# Design review: a nanobody against a Macrococcus DinB family protein

A histidine on a helix marks this site on the target, a DinB family protein from Macrococcus. Around it lie a cluster of phenylalanines and two loops carrying acidic side chains. The binder is a 126-residue nanobody.

Target sequence: MFRAKNDFLTQYRQEGETTLACIRELTDESLSQAVSELDRTLGEIAWHVVQSMIVFGERANLKLDGLSLEKPMPETQAELLSEAEKIFNQTLSEYEADVTDENLNDAVDFFGHNMPKGALLYAFITHQTHHRGQMSVLMRQADVKVPGIYGPSRDSE

Starting nanobody: QVQLVESGGGSVQAGGSLRLSCAASGNIFSGRPVGWFRQAPGKEREGVAALSSRARGAYYADSVKGRFTVSLDNAKNTVYLQMNSLKPEDTALYYCAAIVWSFSRDYFNPGEYDYWGQGTQVTVSA

Predicted complex (target, then binder):
């Protein structure tokens, strides 16, 4: 659970920038990489992470004007990156304006579960890291460079 | 705003068949999970059948497995539920639903679904 505004903002900035770094390395071709035909593709998982920034922001009671969950998955890496940068920067800016040490104790609803805002934001970060782990494996399978994540990778140095 | 509209409900004798349709006002079903739910009088809404993203997998409640088939026609933006060997206990109001974004992959949790139809009644007489 986050109990301090600046702990959350520092973490989200780092995790979001790392997610963007992974998206920058993708190619149009890599977006279709999957473990099997029955599994989500690299593009679908990346888009799911990007959309989670909207979902968790709305559940944290941010005002996210101009962002929509109805938008379909981008067909190209360039569009995916453009959407990811827009959504990340806007949500980060709204969190900087909205979150306080005090309101991290406010009750919020997350898919029928009542929890403190600080717990919701912790789940937001862990959900992103989980799916980025899935992305790094698929990126290796697609022969896409994997940047350093929590330290160097074989491609980062 | 996306709207989902069910059709094809009605009355049938036990052992009969019905095909339900769910049309969307938009291309909501392409690439997204979809599900069928039902609610009998005095009971909670329950999951019946679901398709994962891009119809990659089909999932069925144990009570309907082998009798019901869910499918998607992308060209028509329509989901179908083929119901065979119908029983009186299948009598319910049937809903289609779609997921925009899902935290879990529990296709039978109605809390994961963002869009719902109004429902179509299925009545199976002995």
């Amino acid at each position: 659970m986050f109990r301090a505004k600046n702990d959350f903002l520092t973490q989200y900035r780092q995790e979001g920038e790392t997610t963007l770094a992974c998206i920058r390395e993708l190619t149009d071709e890599s977006l279709s990489q999957a473990v099997s035909e029955l599994d989500r593709t690299l593009g679908e998982i990346a888009w799911h992470v990007v959309q989670s920034m909207i979902v968790f922001g709305e559940r944290a009671n941010l005002k996210l004007d101009g962002l929509s969950l109805e938008k379909p998955m981008p067909e190209t890496q360039a569009e995916l990156l453009s959407e990811a940068e827009k959504i990340f920067n806007q949500t980060l800016s709204e969190y900087e304006a909205d979150v306080t040490d005090e309101n991290l104790n406010d009750a919020v609803d997350f898919f029928g579960h009542n929890m403190p805002k600080g717990a919701l934001l912790y789940a937001f970060i862990t959900h992103q890291t989980h799916h980025r782990g899935q992305m790094s494996v698929l990126m290796r399978q697609a022969d896409v460079k994997v940047p350093g994540i929590y330290g160097p990778s074989r491609d980062s140095e | 705003q996306v709207q989902l509209v069910e059709s094809g409900g009605g009355s049938v004798q036990a052992g009969g068949s019905l095909r339900l349709s769910c049309a969307a006002s938009g291309n909501i079903f392409s690439g997204r999970p979809v599900g069928w739910f039902r609610q009998a009088p005095g009971k909670e809404r329950e999951g019946v059948a679901a398709l994962s993203s891009r119809a990659r997998g089909a999932y069925y409640a144990d009570s309907v497995k082998g009798r019901f088939t869910v499918s998607l026609d992308n060209a028509k933006n329509t989901v179908y539920l083929q119901m065979n060997s119908l029983k009186p206990e299948d009598t319910a109001l049937y809903y289609c639903a779609a997921i925009v974004w899902s935290f879990s992959r529990d296709y039978f949790n109605p809390g994961e679904y963002d869009y719902w139809g109004q429902g179509t009644q299925v009545t199976v007489s002995a």

All structures and effects on binding here are computed judgments of a modelled interface, with nothing measured. Numbering runs sequentially along each chain and follows no antibody scheme.

At the start, Trp101 in the binder's CDR3 loop hydrogen-bonds to that histidine, target His48, while binder Phe103 lies among the phenylalanines. CDR1 reaches target Glu70, and CDR2 faces target Glu44.

## The Glu70 loop and the acidic patch around Glu44

Round 1 makes V100L and E112M in CDR3. Val100 rests against target Leu69, and Glu112 has no lasting partner. The predicted effect is a tighter hold on the target, and both changes enter the working design. Leu100 reaches target Glu70 as well as Leu69, and Met112 meets target Phe111. Either may help by burying more surface.

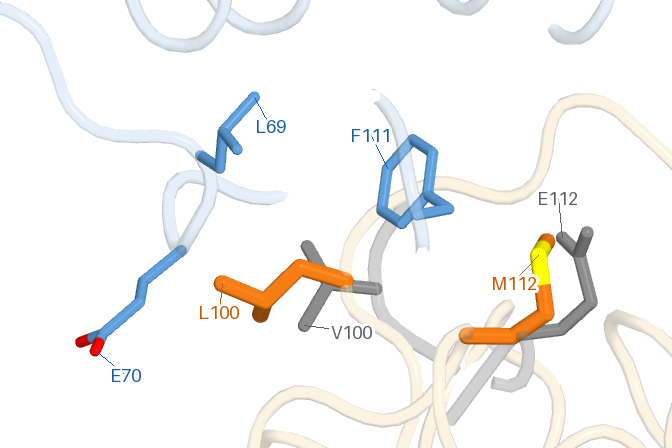
V100L and E112M beside target Leu69, Glu70 and Phe111, with old side chains gray, new ones orange and target residues blue. In every panel, a dashed line is a polar contact in that particular model; the text goes by what most predictions agree on, which may be fewer bonds.

Round 2 combines R32T, R56N and G111Y. Arg32 in CDR1 hydrogen-bonds to the target backbone from Leu69 to Lys71. Arg56 in CDR2 forms a salt bridge with target Glu44, lies along Leu38 and bonds to the backbone of Glu37 and Asp39. Gly111 grazes target Phe111. If these changes are introduced, binding is expected to weaken, so they are dropped. Tyr111 gains contact with target Phe111 and Gly112, but Thr32 disengages and Asn56 keeps only Leu38. The lost arginine bonds probably outweigh the gain.

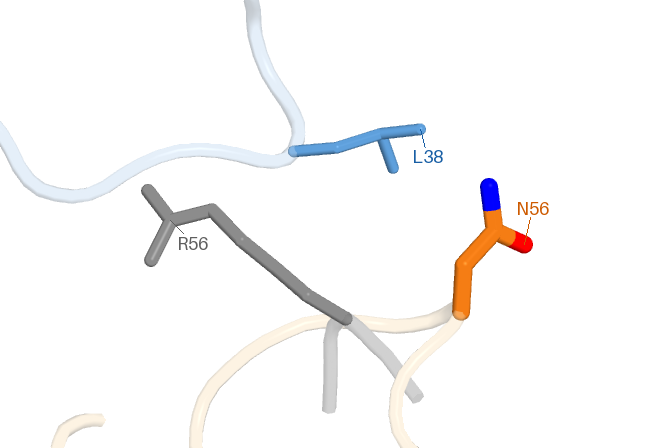
R56N beside target Leu38, with the old binder laid onto the new pose.

Round 3 pairs R56D with Y115A, removing the same Arg56 network and the hydrogen bond from Tyr115 to target Glu70. The takeaway is that predicted binding holds about steady, and the working design stays. Asp56 touches only target Leu38, and Ala115 nothing consistently. The pose shifts, bringing binder Val2 against target Glu70 and giving binder Trp101 a backbone hydrogen bond with target His48. This rearrangement may offset the losses.

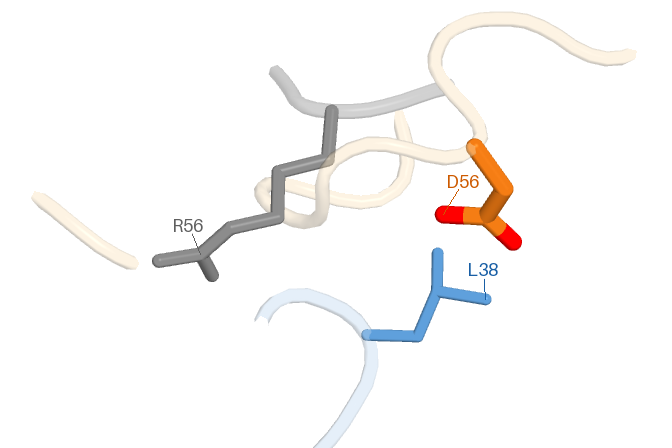
R56D beside target Leu38, with the old binder superimposed on the new pose.

Round 4 tries R56Y at the acidic patch with L100A, where leucine covers target Leu69 and Glu70. If the pair goes ahead, the working design is predicted to remain the better binder. Tyr56 retains only target Leu38, Ala100 only Leu69, and binder Tyr115 loses its bond to Glu70. Thinner contact at either site could be responsible.

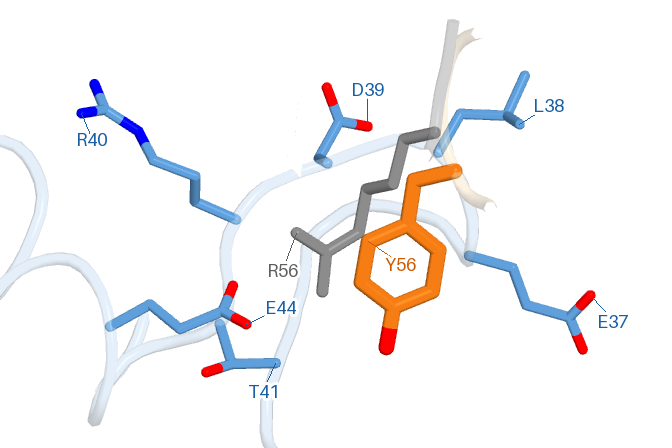
R56Y with target Glu37 to Thr41 and Glu44.

Round 5 makes R56H, again replacing the partner of target Glu44, and N109L, at a CDR3 position without steady contact. The modelled hold is looser, and neither is kept. His56 hydrogen-bonds to target Glu37 and touches Leu38 but forms no salt bridge. Leu109 finds no partner, and binder Met112 leaves target Phe111, so the cost may be shared.

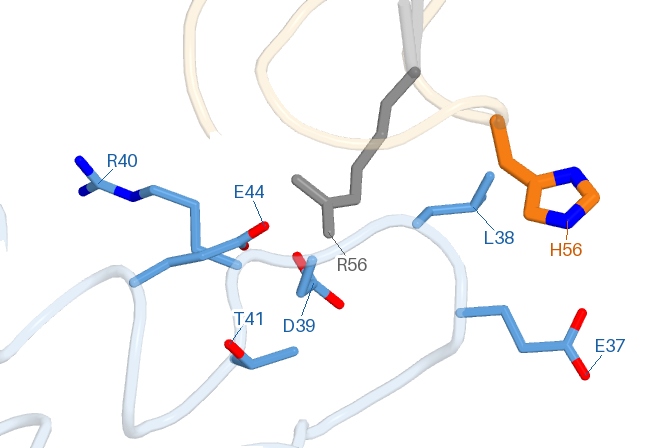
R56H with target Glu37 to Thr41 and Glu44.

## CDR3 around His48 and Leu69

Round 6 brings L100M, S102R and Y115I. Leu100 and Tyr115 both engage target Glu70, while Ser102 brushes target His48. With these introduced, binding is predicted to weaken, and the working design stands. Arg102 reaches target Phe111, but Met100 gives up Leu69 and Ile115 detaches. Binder Phe103 and Met112 also lose target Phe110 and Phe111 respectively, suggesting that the long arginine may disturb the aromatic cluster.

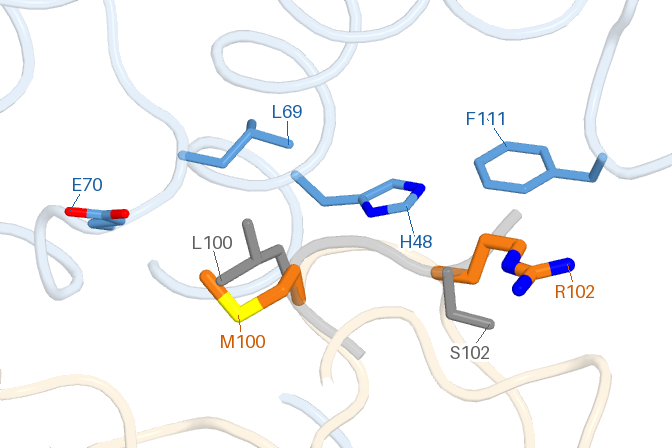
L100M and S102R among target His48, Leu69, Glu70 and Phe111.

Round 7 combines I28R, W101H and M112F. Ile28 skims target Glu70, and Met112 rests on target Phe111. Trp101 bonds to target His48 and nestles against Gln51, Ser52, Val55 and His127. The takeaway is that predicted binding deteriorates sharply, and the set is discarded. No reliable pose emerges, so new contacts cannot be read. Histidine plausibly fills too little of the tryptophan's space, though the other changes may contribute.

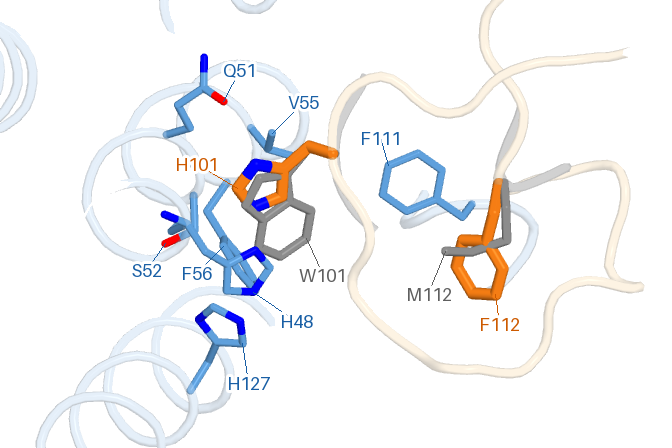
W101H and M112F with target residues including His48, Val55, Phe111 and His127.

Round 8 makes G57R and L100K. Gly57 in CDR2 has no regular contact, and Leu100 lies over target Leu69 and Glu70. If these go ahead, the working design is expected to be outperformed, so both are adopted. Arg57 forms a salt bridge with target Asp39, while Lys100 keeps Leu69. Added positive charge probably suits this acidic surface, although neither change is tested alone.

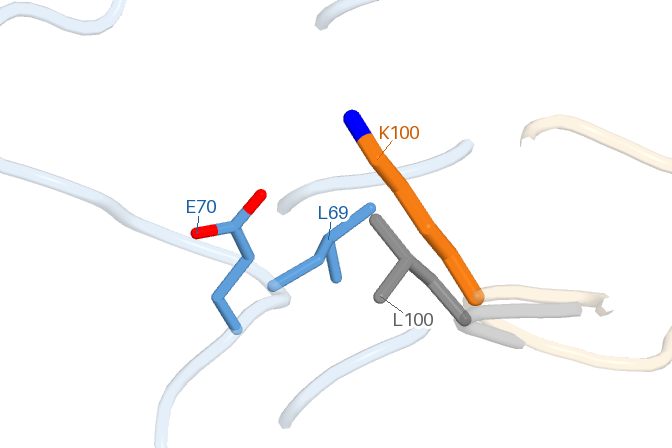
L100K beside target Leu69 and Glu70.

## The phenylalanine cluster and the flanking loops

Round 9 pairs R54K with F103N. Arg54 forms a salt bridge with target Glu44, and Phe103 sits against target Phe56, Phe110, Phe111 and His127. The computed hold is looser, and the pair is set aside. Lys54 preserves the bridge, whereas Asn103 only grazes target His48 and His127. Losing the aromatic ring is the likelier cause, since a small polar amide covers little hydrophobic surface.

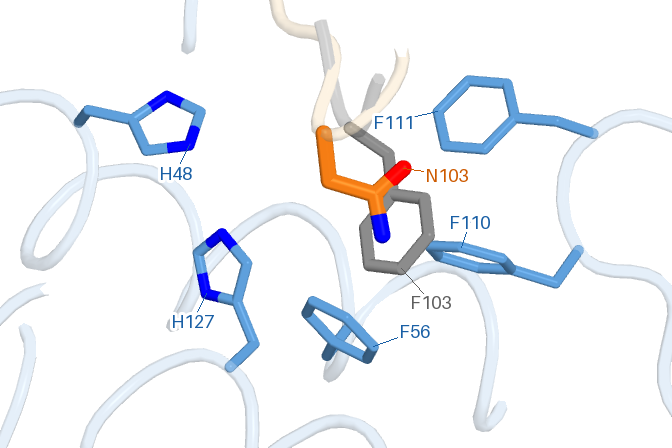
F103N among target His48, Phe56, Phe110, Phe111 and His127.

Round 10 tries R32Q and D114S. Arg32 bonds to the backbone of target Leu69 and Glu70, and Asp114 just reaches target Arg59. If they are introduced, modelled binding weakens, so neither is retained. Both new side chains lack steady contact. Glutamine seems too short to replace the arginine's backbone bonds, though a weak attraction to Arg59 may also be lost.

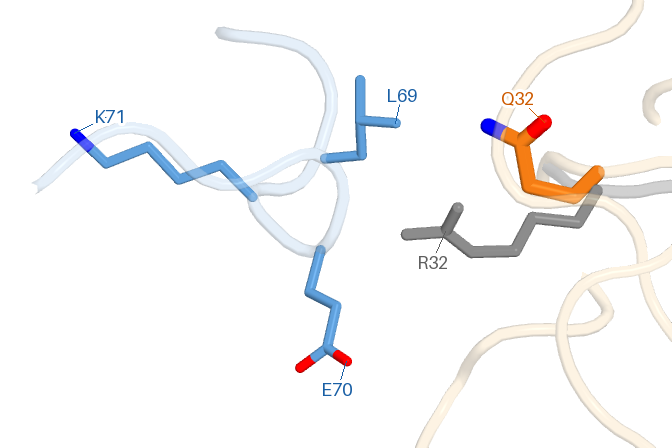
R32Q beside target Leu69, Glu70 and Lys71.

Round 11 makes P110E and G111Y in CDR3. Pro110 has no stable partner, and Gly111 lightly touches target Phe111. Here the takeaway is that predicted binding improves, and both join the working design. Tyr111 settles against target Phe111 and Gly112, while Glu110 stays free. The ring offers the visible explanation, perhaps masked in round 2 by the arginine losses, but removing proline could also alter the loop's shape.

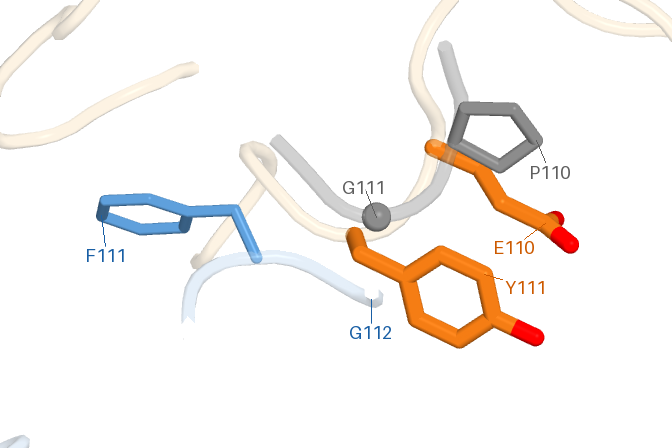
G111Y and P110E with target Phe111 and Gly112.

## CDR2 at the acidic patch, CDR3 at the aromatic face

Round 12 combines R56Y and N109Y. Arg56 spans target Glu37 to Asp39 and pairs with Glu44, while Asn109 now bonds to the backbone of target Phe111. Should these go ahead, the working design is predicted to bind better, so it stays. Tyr109 keeps that bond and adds target His113, but Tyr56 holds only Leu38. Binder Trp101 and Phe103 also shed some aromatic contacts, and together these losses probably outweigh the addition.

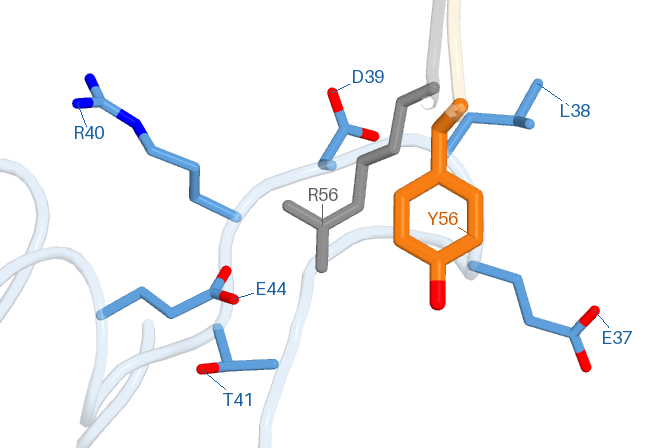
R56Y near target Glu44 and the loop from Glu37 to Thr41.

Round 13 makes R56G, R57F and F103P. The arginines pair with target Glu44 and Asp39 respectively, and Phe103 occupies the phenylalanine cluster. The predicted hold is looser, and nothing carries forward. Gly56 and Phe57 make no lasting contact, and Pro103 keeps target Phe110 and Phe111 but misses Phe56 and His127. Both lost charge pairing and reduced packing are plausible causes.

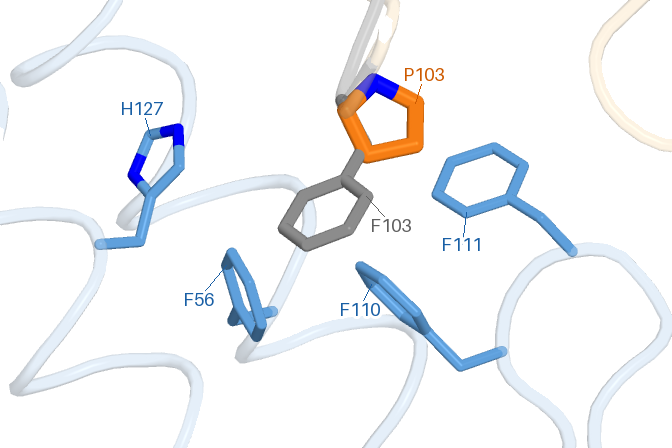
F103P among target Phe56, Phe110, Phe111 and His127.

Round 14 brings R56S, S102E and Y111K. Arg56 bridges to target Glu44, Ser102 skims His48, and Tyr111 covers target Phe111 and Gly112. If these are introduced, binding is expected to weaken, so the working design is unchanged. Glu102 and Lys111 keep their predecessors' partners, but Ser56 meets only target Leu38. Binder Arg32, Arg54 and Arg57 lose contacts too, suggesting a wider loosening of the polar interface.

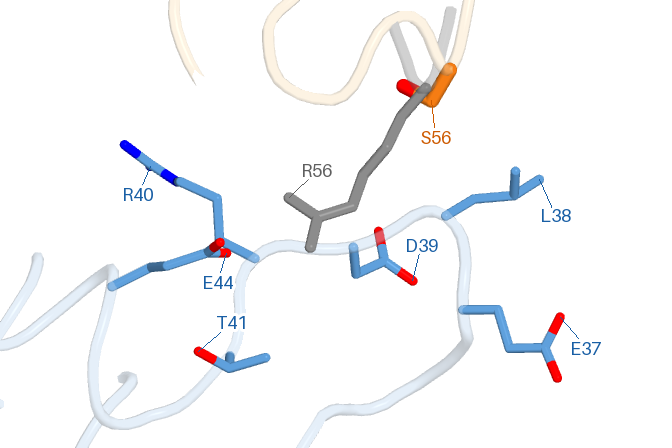
R56S with target Glu37 to Thr41 and Glu44.

Round 15 makes R32W and R56F, replacing arginines that bond to the target backbone at Leu69 and Glu70 and at Glu37, respectively. The takeaway is a large deterioration in predicted binding, and both are dropped. Trp32 finds no steady partner, Phe56 of the binder touches only target Leu38, and binder Arg57 loses its salt bridge. Aromatic bulk apparently cannot stand in for charged hydrogen-bond donors on both loops at once.

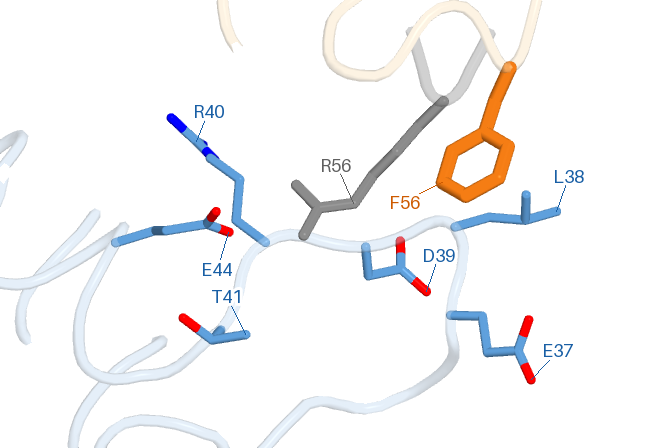
R56F with target Glu37 to Thr41 and Glu44.

Round 16 pairs R54N with F103N, replacing a partner of target Glu44 and the ring in the phenylalanine cluster. If this goes ahead, the working design is predicted to be the far better binder, and it stays. Both asparagines make only glancing contacts. Round 9, on a somewhat different background, shares F103N but keeps the bridge through lysine and suffers less, which suggests that positive charge at binder position 54 matters.

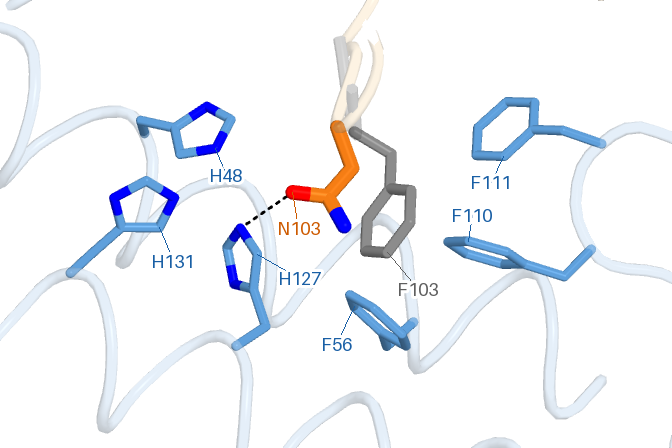
F103N among target His48, Phe56, Phe110, Phe111, His127 and His131.

## CDR3 and the Glu70 loop

Round 17 makes K100L, S104N and R105D. Lys100 touches target Leu69 and by now forms a salt bridge with Glu70, while Ser104 and Arg105 have no steady partners. The predicted hold is tighter, and all three are adopted. Leu100 covers Leu69 and Glu70, and binder Arg32 regains contact with target Glu70 and its bond to the Lys71 backbone.

Asn104 and Asp105 make no lasting contact. Since the reverse change at position 100 accompanies a gain in round 8, leucine cannot take sole credit. Binder Arg105 lies near target Arg40 in the starting model, so relief of charge repulsion is possible but unproven.

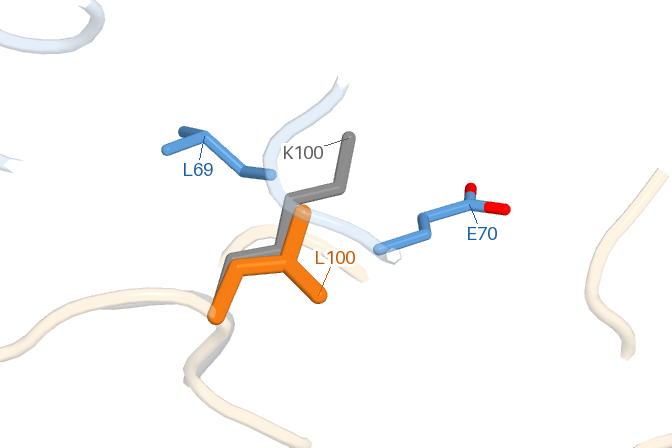
K100L beside target Leu69 and Glu70.

## The whole interface

The round 17 design is the best overall, with a confidently modelled interface and far better predicted binding than the start. It carries G57R, V100L, S104N, R105D, P110E, G111Y and E112M.

Final nanobody: QVQLVESGGGSVQAGGSLRLSCAASGNIFSGRPVGWFRQAPGKEREGVAALSSRARRAYYADSVKGRFTVSLDNAKNTVYLQMNSLKPEDTALYYCAAILWSFNDDYFNEYMYDYWGQGTQVTVSA

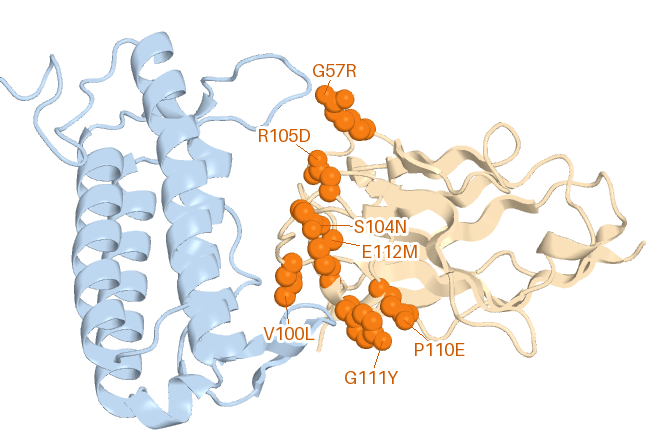
The final complex, with the target pale blue, the binder pale orange and side chains that differ from the start as orange spheres.

The predictions favor large aromatics at the center of the binder's interface: Trp101 against target His48, and Phe103 among target Phe56, Phe110, Phe111 and His127. Around them they favor arginine at binder position 32 for the backbone of the Glu70 loop, and positive side chains at 54 and 56 for target Glu44. Arg57 arrives in a favorable round, although its bridge to target Asp39 is not among the final steady contacts.

At the edges, the favored binder has Tyr111 and Met112 against target Phe111, Asn109 bonding to that residue's backbone, and Tyr115 bonding to target Glu70. Position 100 appears to suit leucine or lysine, both of which reach target Leu69 and can engage Glu70.

The predictions argue against shrinking binder Trp101 or Phe103, or exchanging arginines 32, 54 and 56 for neutral residues. Replacing Arg56 breaks even only once, with aspartate and a shifted pose. Every round combines changes, so each of these single-position preferences remains an inference.